# An antibody Fv against a Nonomuraea DUF2442 protein

The binder covers a largely helical surface of a DUF2442 domain-containing protein from Nonomuraea, where exposed hydrophobic side chains lie among acidic ones. Nothing here is measured: all structures and binding effects are model predictions.

Target sequence: MDVGVTGYVRPRTLLLRWEDGEFAGLEIRARRASLETFFRFAPILDAGIDVSNPKGREEFLGLALEFGTYLVSWNVQDEDGHGNKTPVPCTPEEFVASDPRFFREVLDQWAEAIAGVPVPLDSRSPGGEPFPEASLPVEPLSPSLAS

Starting Fv: VH: QVQLQQSGPGLVKPSGTLSLTCAVSGASISSDVLWSWVRQSPGRGLEWIGGIFSSGSTYYSPSLKSRVTMSVDQPKNQFSLHLTSVTAADTAVYYCARIIYGPEYWGQGTLVTVSS VL: DIQLTQSPSSLSVSVGDRVTITCRASQARKYFLAWYQQKPGKAPKLLLYAKNKLQSGVPSRFSGSGSGTDFTLTISSLQPEDFATYYCQHISGGIFFGGGTKVEIK

Co-folded model of the target and the binder:
């Protein structure tokens, strides 16, 4: 119980950061997910839903909105017709309404971050294996994310 | 040390049901991993059949989905495969496996022959 | 569904050779790409996970690289125990294996 006065707090989020390319400068903080949760979102990660019919579009939207609840904060801004920059709220609705290339990029980076951390089998868990620790550093958000 | 031990018949008649069980020792079946079945036809590559989480959630290969069911028996620390309406094309070596990134464990393999 | 195409389907090589095996996915966005080694009569053995991470106990002569749709397994100096069939594998809502590459002694 009393190994030391300061305990280690397991990170509950990870930081997705884009260093170059079309999305250079983008930072998004996202929640961790279980392996089972990753499989739940697989239909929107692959072209597994036929969005040419109304039922498929409804299914896609439902999963996309649910995935959007895993995004905690981001540094996304809009620019008005006068050059003023305003923060875009990090909400499932704003995420789903985003540019399809942005939407796809965020999904892919989240999935890659989860995939890079193996699930240990030597677990101390009575009801299941613990998920691995964060594969990415947990860092304070940049000042633009905090605004 | 995790071990996966398979059991079940190696001969199944056409139109019958292929049934295999995988007993897990050295780890809990309730782990958050996908407990899977994979097959390999003689002289061919590996084909994933499907997998099951301890919650009961299943994921099946699209080509086999209509004929496959899987189950978990948590008290016995086991999971099972049932493949219905088998034909000669289902003759293969069947493996149970825990296939994820990280520690990897496979059963010993069971040759299942579909023959009259 | 994602299809994985391996090439070549077989190689005849000598001990000490550098061996390169490629795996091409039908779609970009490979999140869980792994490489397996299988010897006759044995279950597959994991070599690499997450594209290029070496599984515990696997010799450092094995390495992985690639991005997008094209991925490579490299054996820097083939050893006698490396004659086997190699498979790539991807996880994305299902599990997909490549067709395999048989590495044979010349």
């Amino acid at each position: 119980m009393d190994v030391g006065v300061t305990g280690y707090v397991r990170p509950r989020t990870l930081l997705l950061r884009w260093e170059d390319g079309e999305f250079a400068g983008l930072e998004i903080r996202a929640r961790r997910a279980s392996l089972e949760t990753f499989f739940r979102f697989a239909p929107i990660l692959d072209a597994g839903i036929d969005v040419s019919n109304p039922k498929g579009r409804e299914e896609f939207l439902g999963l996309a909105l649910e995935f959007g609840t895993y995004l905690v904060s981001w540094n996304v801004q809009d620019e008005d017709g006068h050059g003023n920059k305003t923060p875009v709220p990090c909400t499932p609705e704003e995420f789903v309404a985003s540019d399809p290339r942005f939407f796809r990029e965020v999904l892919d980076q989240w999935a890659e971050a989860i995939a890079g951390v193996p699930v240990p089998l030597d677990s101390r868990s009575p009801g299941g294996e613990p998920f691995p620790e964060a594969s990415l550093p947990v860092e304070p958000l940049s000042p633009s994310l905090a605004s | 040390q995790v071990q996966l031990q398979q059991s079940g018949p190696g001969l199944v008649k056409p139109s019958g049901t292929l049934s295999l069980t995988c007993a897990v020792s050295g780890a809990s079946i309730s782990s958050d991993v996908l407990w899977s079945w994979v097959r390999q036809s003689p002289g061919r590559g590996l084909e994933w059949i499907g997998g099951i989480f301890s919650s009961g959630s299943t994921y099946y290969s699209p080509s086999l989905k209509s004929r496959v069911t899987m189950s978990v028996d948590q008290p016995k620390n086991q999971f099972s495969l049932h493949l219905t309406s088998v034909t000669a094309a289902d003759t293969a070596v069947y493996y149970c496996a825990r296939i994820i990134y990280g520690p990897e464990y496979w059963g010993q393999g069971t040759l299942v022959t579909v023959s009259s | 569904d994602i299809q994985l195409t391996q090439s070549p389907s077989s190689l005849s090589v000598s001990v000490g050779d550098r061996v390169t095996i490629t795996c091409r996915a039908s779609q970009a966005r490979k999140y869980f790409l792994a490489w397996y080694q299988q010897k006759p009569g044995k279950a597959p053995k994991l070599l690499l996970y997450a594209k290029n991470k070496l599984q515990s106990g696997v010799p450092s002569r094995f390495s992985g690289s690639g991005s997008g749709t094209d991925f490579t397994l490299t054996i820097s100096s083939l050893q006698p125990e490396d004659f086997a069939t190699y498979y790539c594998q991807h996880i994305s809502g299902g599990i997909f294996f490549g067709g395999g590459t048989k590495v044979e002694i010349k």

Numbering is sequential along each chain. Each design mutates the template, meaning the best design so far.

## Design 1: light-chain I91L

Light-chain I91, in CDR-L3, packs against target F39. As a result of I91L, predicted affinity is neither gained nor lost. Leucine, similar in size and hydrophobicity, keeps that contact, although the pose shifts and light-chain S92 loses its hydrogen bond to target D46.

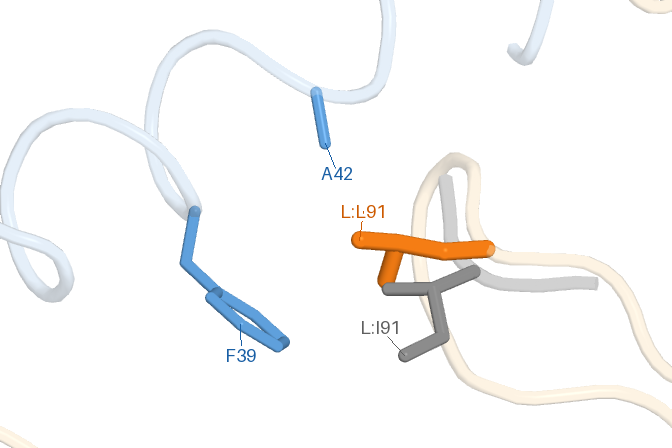
Light-chain I91L near target F39 and A42, with the old side chain gray, the new orange and target residues blue. In every panel, a dashed line is a polar contact in that particular model; only those that persist from model to model count as bonds in the text.

## Design 2: heavy-chain D32S + I100L, light-chain Y31Q + Y49V

Heavy-chain D32 hydrogen-bonds to the backbone of target L35, which I100 grazes. Light-chain Y31 lies against target L45, D108, A111 and E112, and Y49 against P118. This binder is predicted to bind more weakly than the template. L100 gains packing, but the other replacements lose most of their contacts, which may outweigh it.

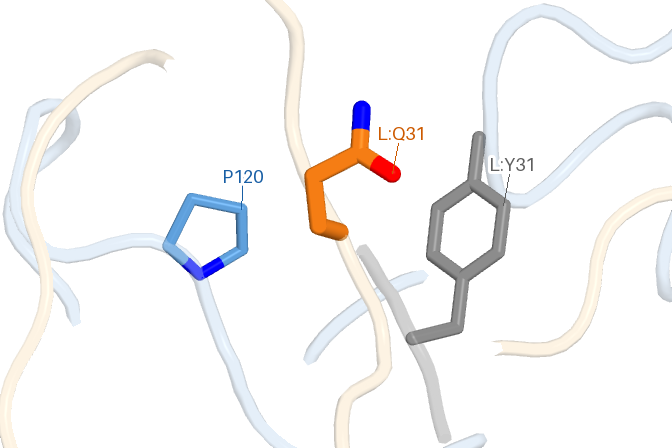
Light-chain Y31Q with target P120.

## Design 3: heavy-chain V33D + G102H, light-chain K51V + G93S

Light-chain K51 forms a salt bridge with target E112; the other three residues only brush the target. Predicted affinity is flat. The bridge disappears while S93 gains a backbone hydrogen bond with target D46, so losses and gains may cancel.

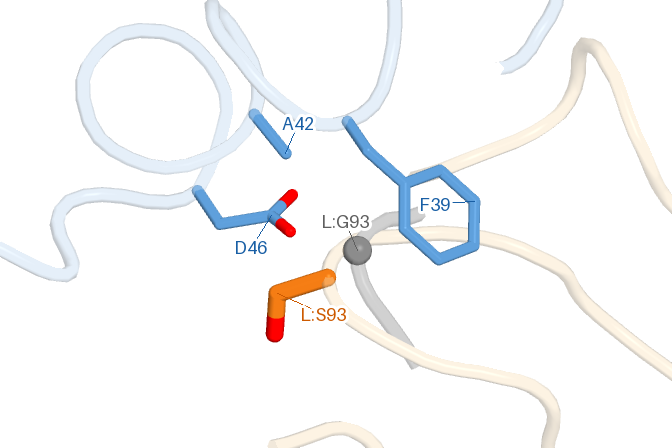
Light-chain G93S with target F39, A42 and D46.

## Design 4: heavy-chain P103V, light-chain K30R + F32T + K53Y

Light-chain F32 packs against target F38 and A115; the others make glancing contacts. Modelled affinity is maintained. T32 loses the packing, perhaps offset by R30 pairing with target E105 and E112, and by Y53 resting on target V117 and P118.

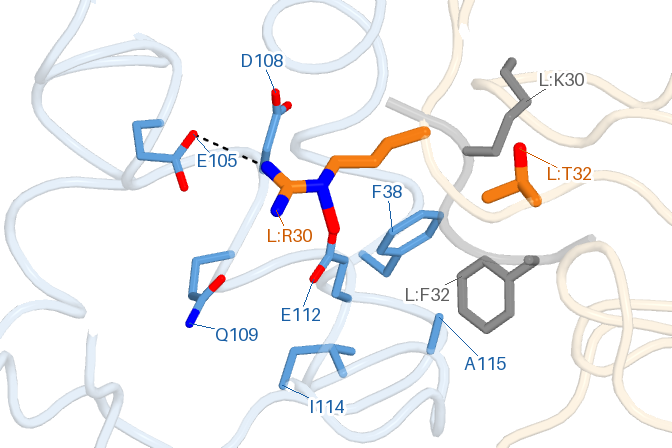
Light-chain K30R + F32T with target F38, E105, E112 and A115.

## Design 5: light-chain G93S

Light-chain G93 skims target F39, A42 and D46. G93S has a neutral influence on predicted binding. The backbone hydrogen bond with D46 reappears, but may merely replace bonds to water. The starting Fv remains the template.

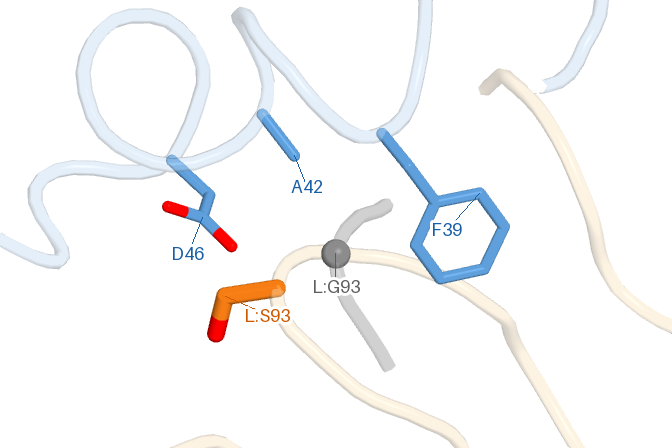
Light-chain G93S beside target F39, A42 and D46.

## Design 6: heavy-chain S30N + I100F, light-chain F32L + G93S

Heavy-chain S30 makes no steady contact, and I100 grazes target L35. Light-chain F32 rests on target F38 and A115, and G93 skims D46. Together, the mutations shift predicted binding favorably, and all four enter the template.

In CDR-H3, F100 packs against target L35, V119 and P120. L32 retains its predecessor's partners, S93 hydrogen-bonds to target D46, and N30 stays free. Extra hydrophobic burial is a plausible explanation, but no single mutation can be credited.

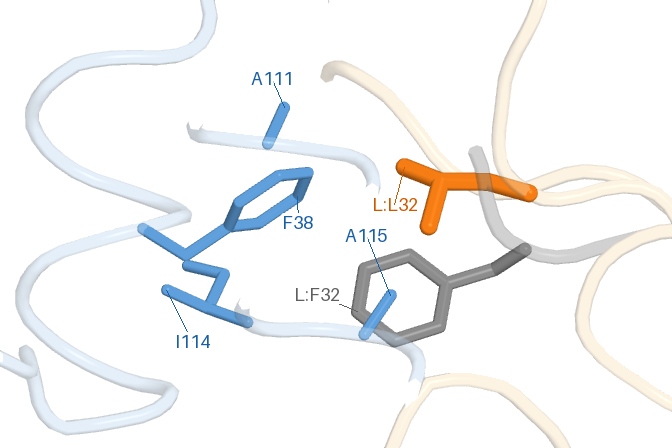
Light-chain F32L with target F38, A111, I114 and A115.

## Design 7: heavy-chain G102H

Heavy-chain G102 has no steady target contact. With G102H, computed affinity neither rises nor falls. Histidine also finds no lasting partner, and the template stays.

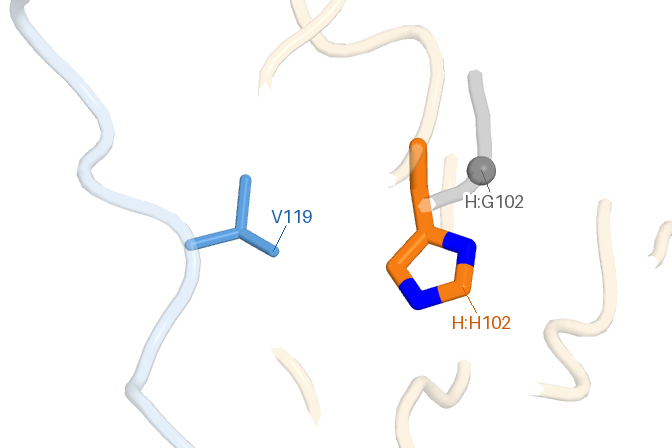
Heavy-chain G102H with target V119.

## Design 8: heavy-chain Y59N + F100L

Heavy-chain Y59 packs against target F39, and F100 against L35, V119 and P120. This design is expected to bind more weakly. N59 still meets F39 and L100 meets L35 and F39, but the pose moves and heavy-chain S57 loses its hydrogen bond to target E36. The smaller side chains probably cover this hydrophobic surface less well.

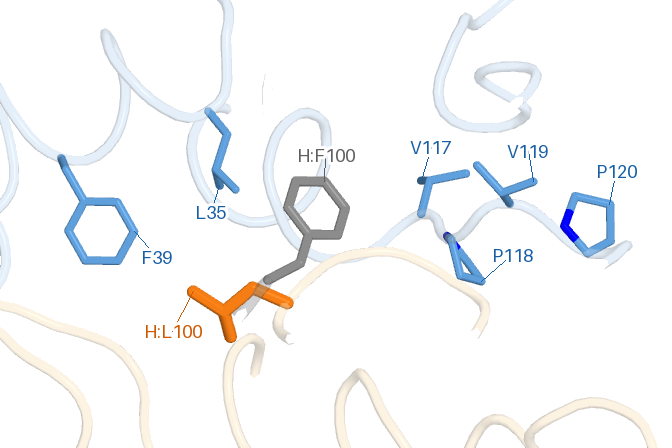
Heavy-chain F100L with target L35, F39, V119 and P120.

## Design 9: heavy-chain D32W + Y101F, light-chain R29V + K30Y

Heavy-chain D32 bonds to target L35's backbone, and Y101 packs against L35, F38 and A115. Light-chain R29 sits near target R104, while K30 pairs with E105 and hydrogen-bonds to Q109. Predicted affinity falls sharply. No reliable pose emerges, so blaming the removal of the D32 and K30 polar contacts is conjecture.

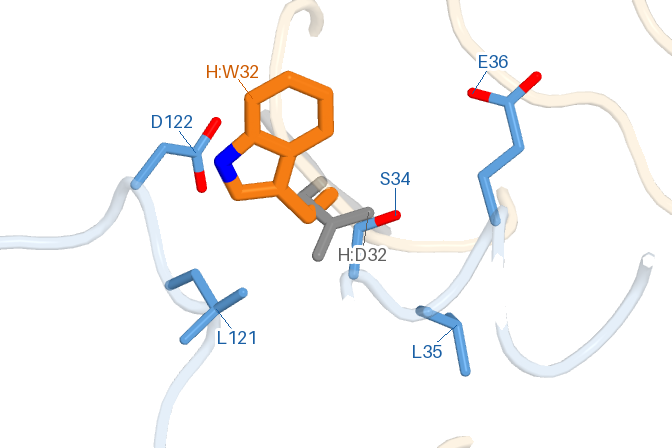
Heavy-chain D32W, overlaid on the earlier pose, with target S34, L35 and E36.

## Design 10: heavy-chain F53L + Y59F, light-chain Y31H + I91S

Heavy-chain F53 covers target L35, E36 and F39, and Y59 also meets F39. Light-chain Y31 grazes target L45, while I91 packs against F38 and F39. Modelled affinity decreases greatly, and the binder's placement is again uncertain. Three mutations alter the cover around target F39, a possible cause.

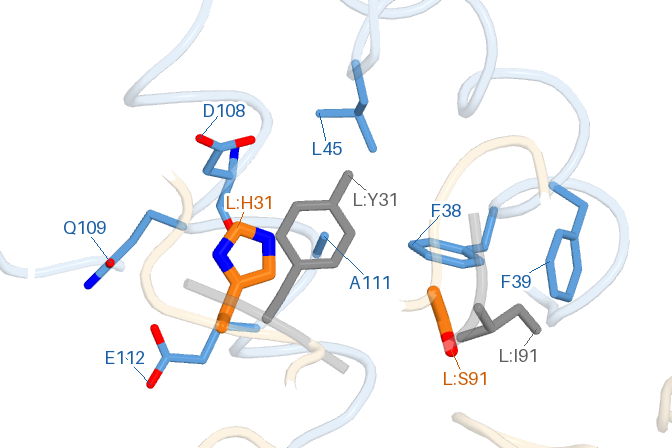
Light-chain Y31H + I91S with target F38, F39 and L45.

## Design 11: heavy-chain Y101S, light-chain S93P

Heavy-chain Y101 lies against target L35, F38 and A115, and light-chain S93 hydrogen-bonds to D46. The pair disfavors predicted binding. S101 retains only faint contacts, and P93, with no hydroxyl or backbone NH to donate, rests on target G48 instead. Either loss could matter.

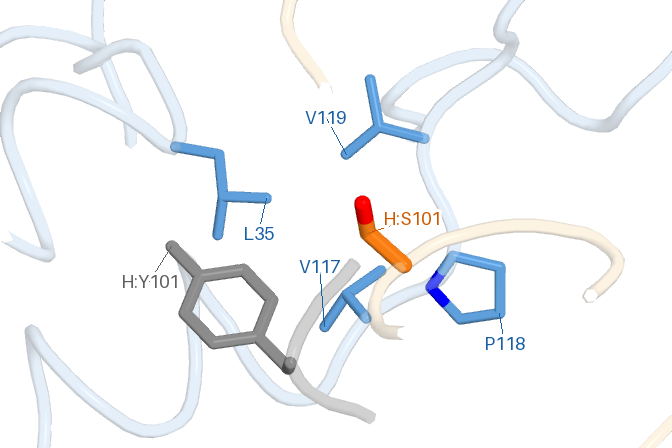
Heavy-chain Y101S with target L35, V117, P118 and V119.

## Design 12: heavy-chain Y101F + G102H

Heavy-chain Y101 packs against target L35, F38 and A115, while G102 is free. Placed in the template, these mutations improve predicted binding, and both are kept.

F101 extends its packing to target A111 and I114, H102 stays free, and light-chain R29 gains a salt bridge with target D108. A ring without a hydroxyl may settle better into this nonpolar patch. G102H alone is neutral, which points toward F101, though the two could cooperate.

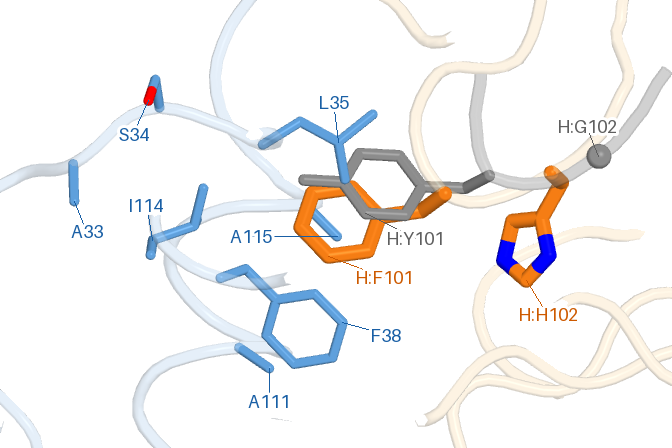
Heavy-chain Y101F + G102H with target L35, F38, A111, I114 and A115.

## Design 13: heavy-chain Y105W

Heavy-chain Y105 has no steady target contact. As a result of Y105W, predicted affinity is lost. Tryptophan makes no lasting contact either, so any effect seems indirect: light-chain R29 leaves target L45 and approaches the like-charged R104.

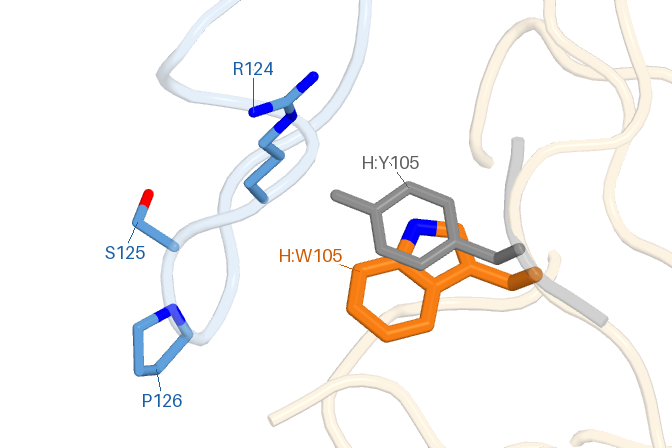
Heavy-chain Y105W with target R124, S125 and P126.

## Design 14: heavy-chain A27P, light-chain S56N

Neither original residue touches the target consistently. This binder is predicted to bind more weakly than the template. P27 brushes target L121 and D122, N56 stays free, and heavy-chain D32 stops packing against target L35. Proline may distort CDR-H1, but the contacts explain little.

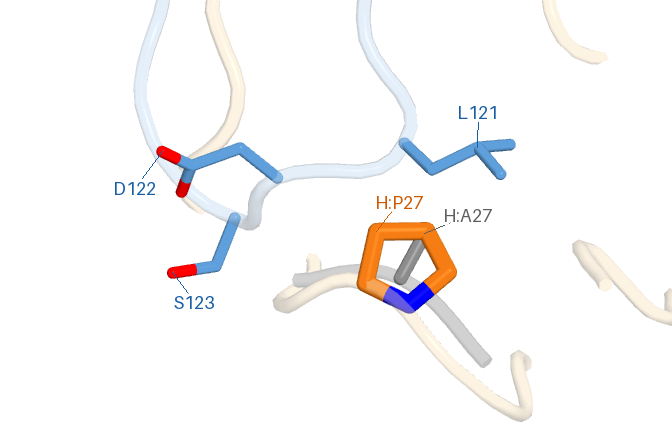
Heavy-chain A27P with target L121, D122 and S123.

## Design 15: heavy-chain G26S + S55K + Y59R, light-chain S93T

Heavy-chain G26 is free, S55 hydrogen-bonds to target E36, and Y59 packs against F39. Light-chain S93 hydrogen-bonds to target D46. Computed affinity goes down. R59 still meets F39, but K55 forms no salt bridge with E36, T93 trades its hydrogen bonds for packing on target P43, and heavy-chain D32 releases L35. The lost hydrogen bonds probably contribute.

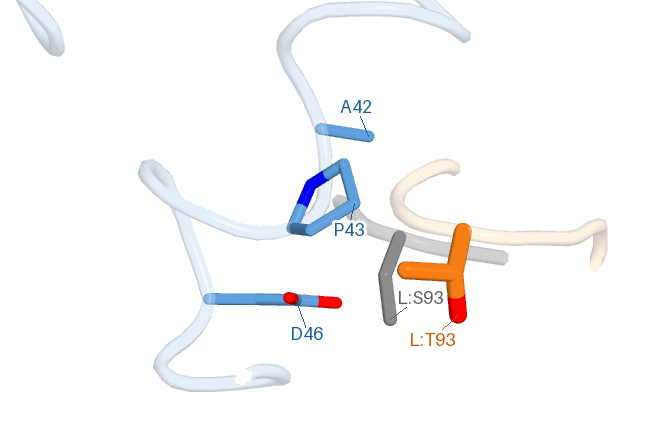
Light-chain S93T with target A42, P43 and D46.

## Design 16: light-chain I91F

Light-chain I91 packs against target F38 and F39. Following I91F, predicted affinity increases, and the mutation is kept. F91 retains F38 and exchanges F39 for target A111. The larger ring probably fills space between these helical segments, a reach that leucine does not show on the starting template.

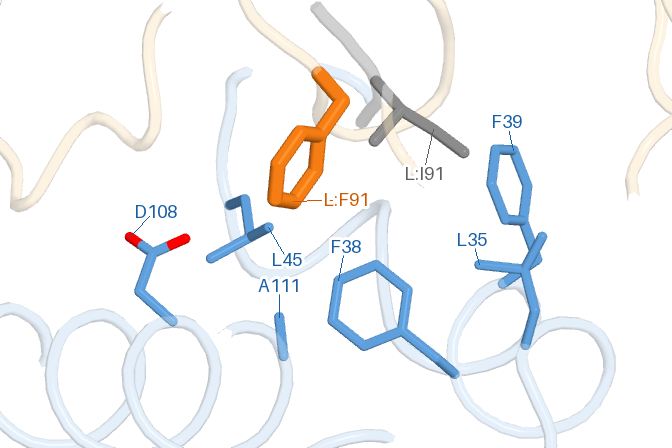
Light-chain I91F with target F38, F39 and A111.

## The final design

Design 16 is the best overall, with a confidently modelled interface and far better predicted binding than the start. It carries heavy-chain S30N + I100F + Y101F + G102H and light-chain F32L + I91F + G93S.

Final Fv: VH: QVQLQQSGPGLVKPSGTLSLTCAVSGASINSDVLWSWVRQSPGRGLEWIGGIFSSGSTYYSPSLKSRVTMSVDQPKNQFSLHLTSVTAADTAVYYCARIFFHPEYWGQGTLVTVSS VL: DIQLTQSPSSLSVSVGDRVTITCRASQARKYLLAWYQQKPGKAPKLLLYAKNKLQSGVPSRFSGSGSGTDFTLTISSLQPEDFATYYCQHFSSGIFFGGGTKVEIK

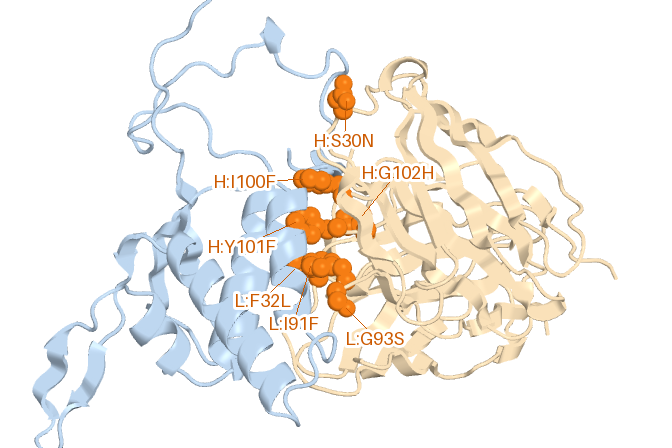
The final complex, target pale blue and binder pale orange, with side chains that differ from the start as orange spheres.

## What this target wants

The predictions favor aromatic cover over target L35, F38, A111, I114 and A115, supplied by heavy-chain F100 and F101 and light-chain F91. Only F91 has its benefit shown by a single mutation. Heavy-chain L34, F53 and Y59 cover target F39, while leucine suffices at light-chain 32.

Around this core, the favored designs keep short polar side chains: heavy-chain D32 at the backbone of target L35 and E36, heavy-chain S55 and S57 at E36, and light-chain S92 and S93 at D46. Positively charged light-chain R29 and K30 meet target D108 and E112.

The predictions argue against shrinking the core side chains or removing several polar anchors together, although that evidence comes from combined mutations. An added hydrogen bond need not improve predicted affinity, and even a mutation outside the contact surface, such as heavy-chain Y105W, can lower it.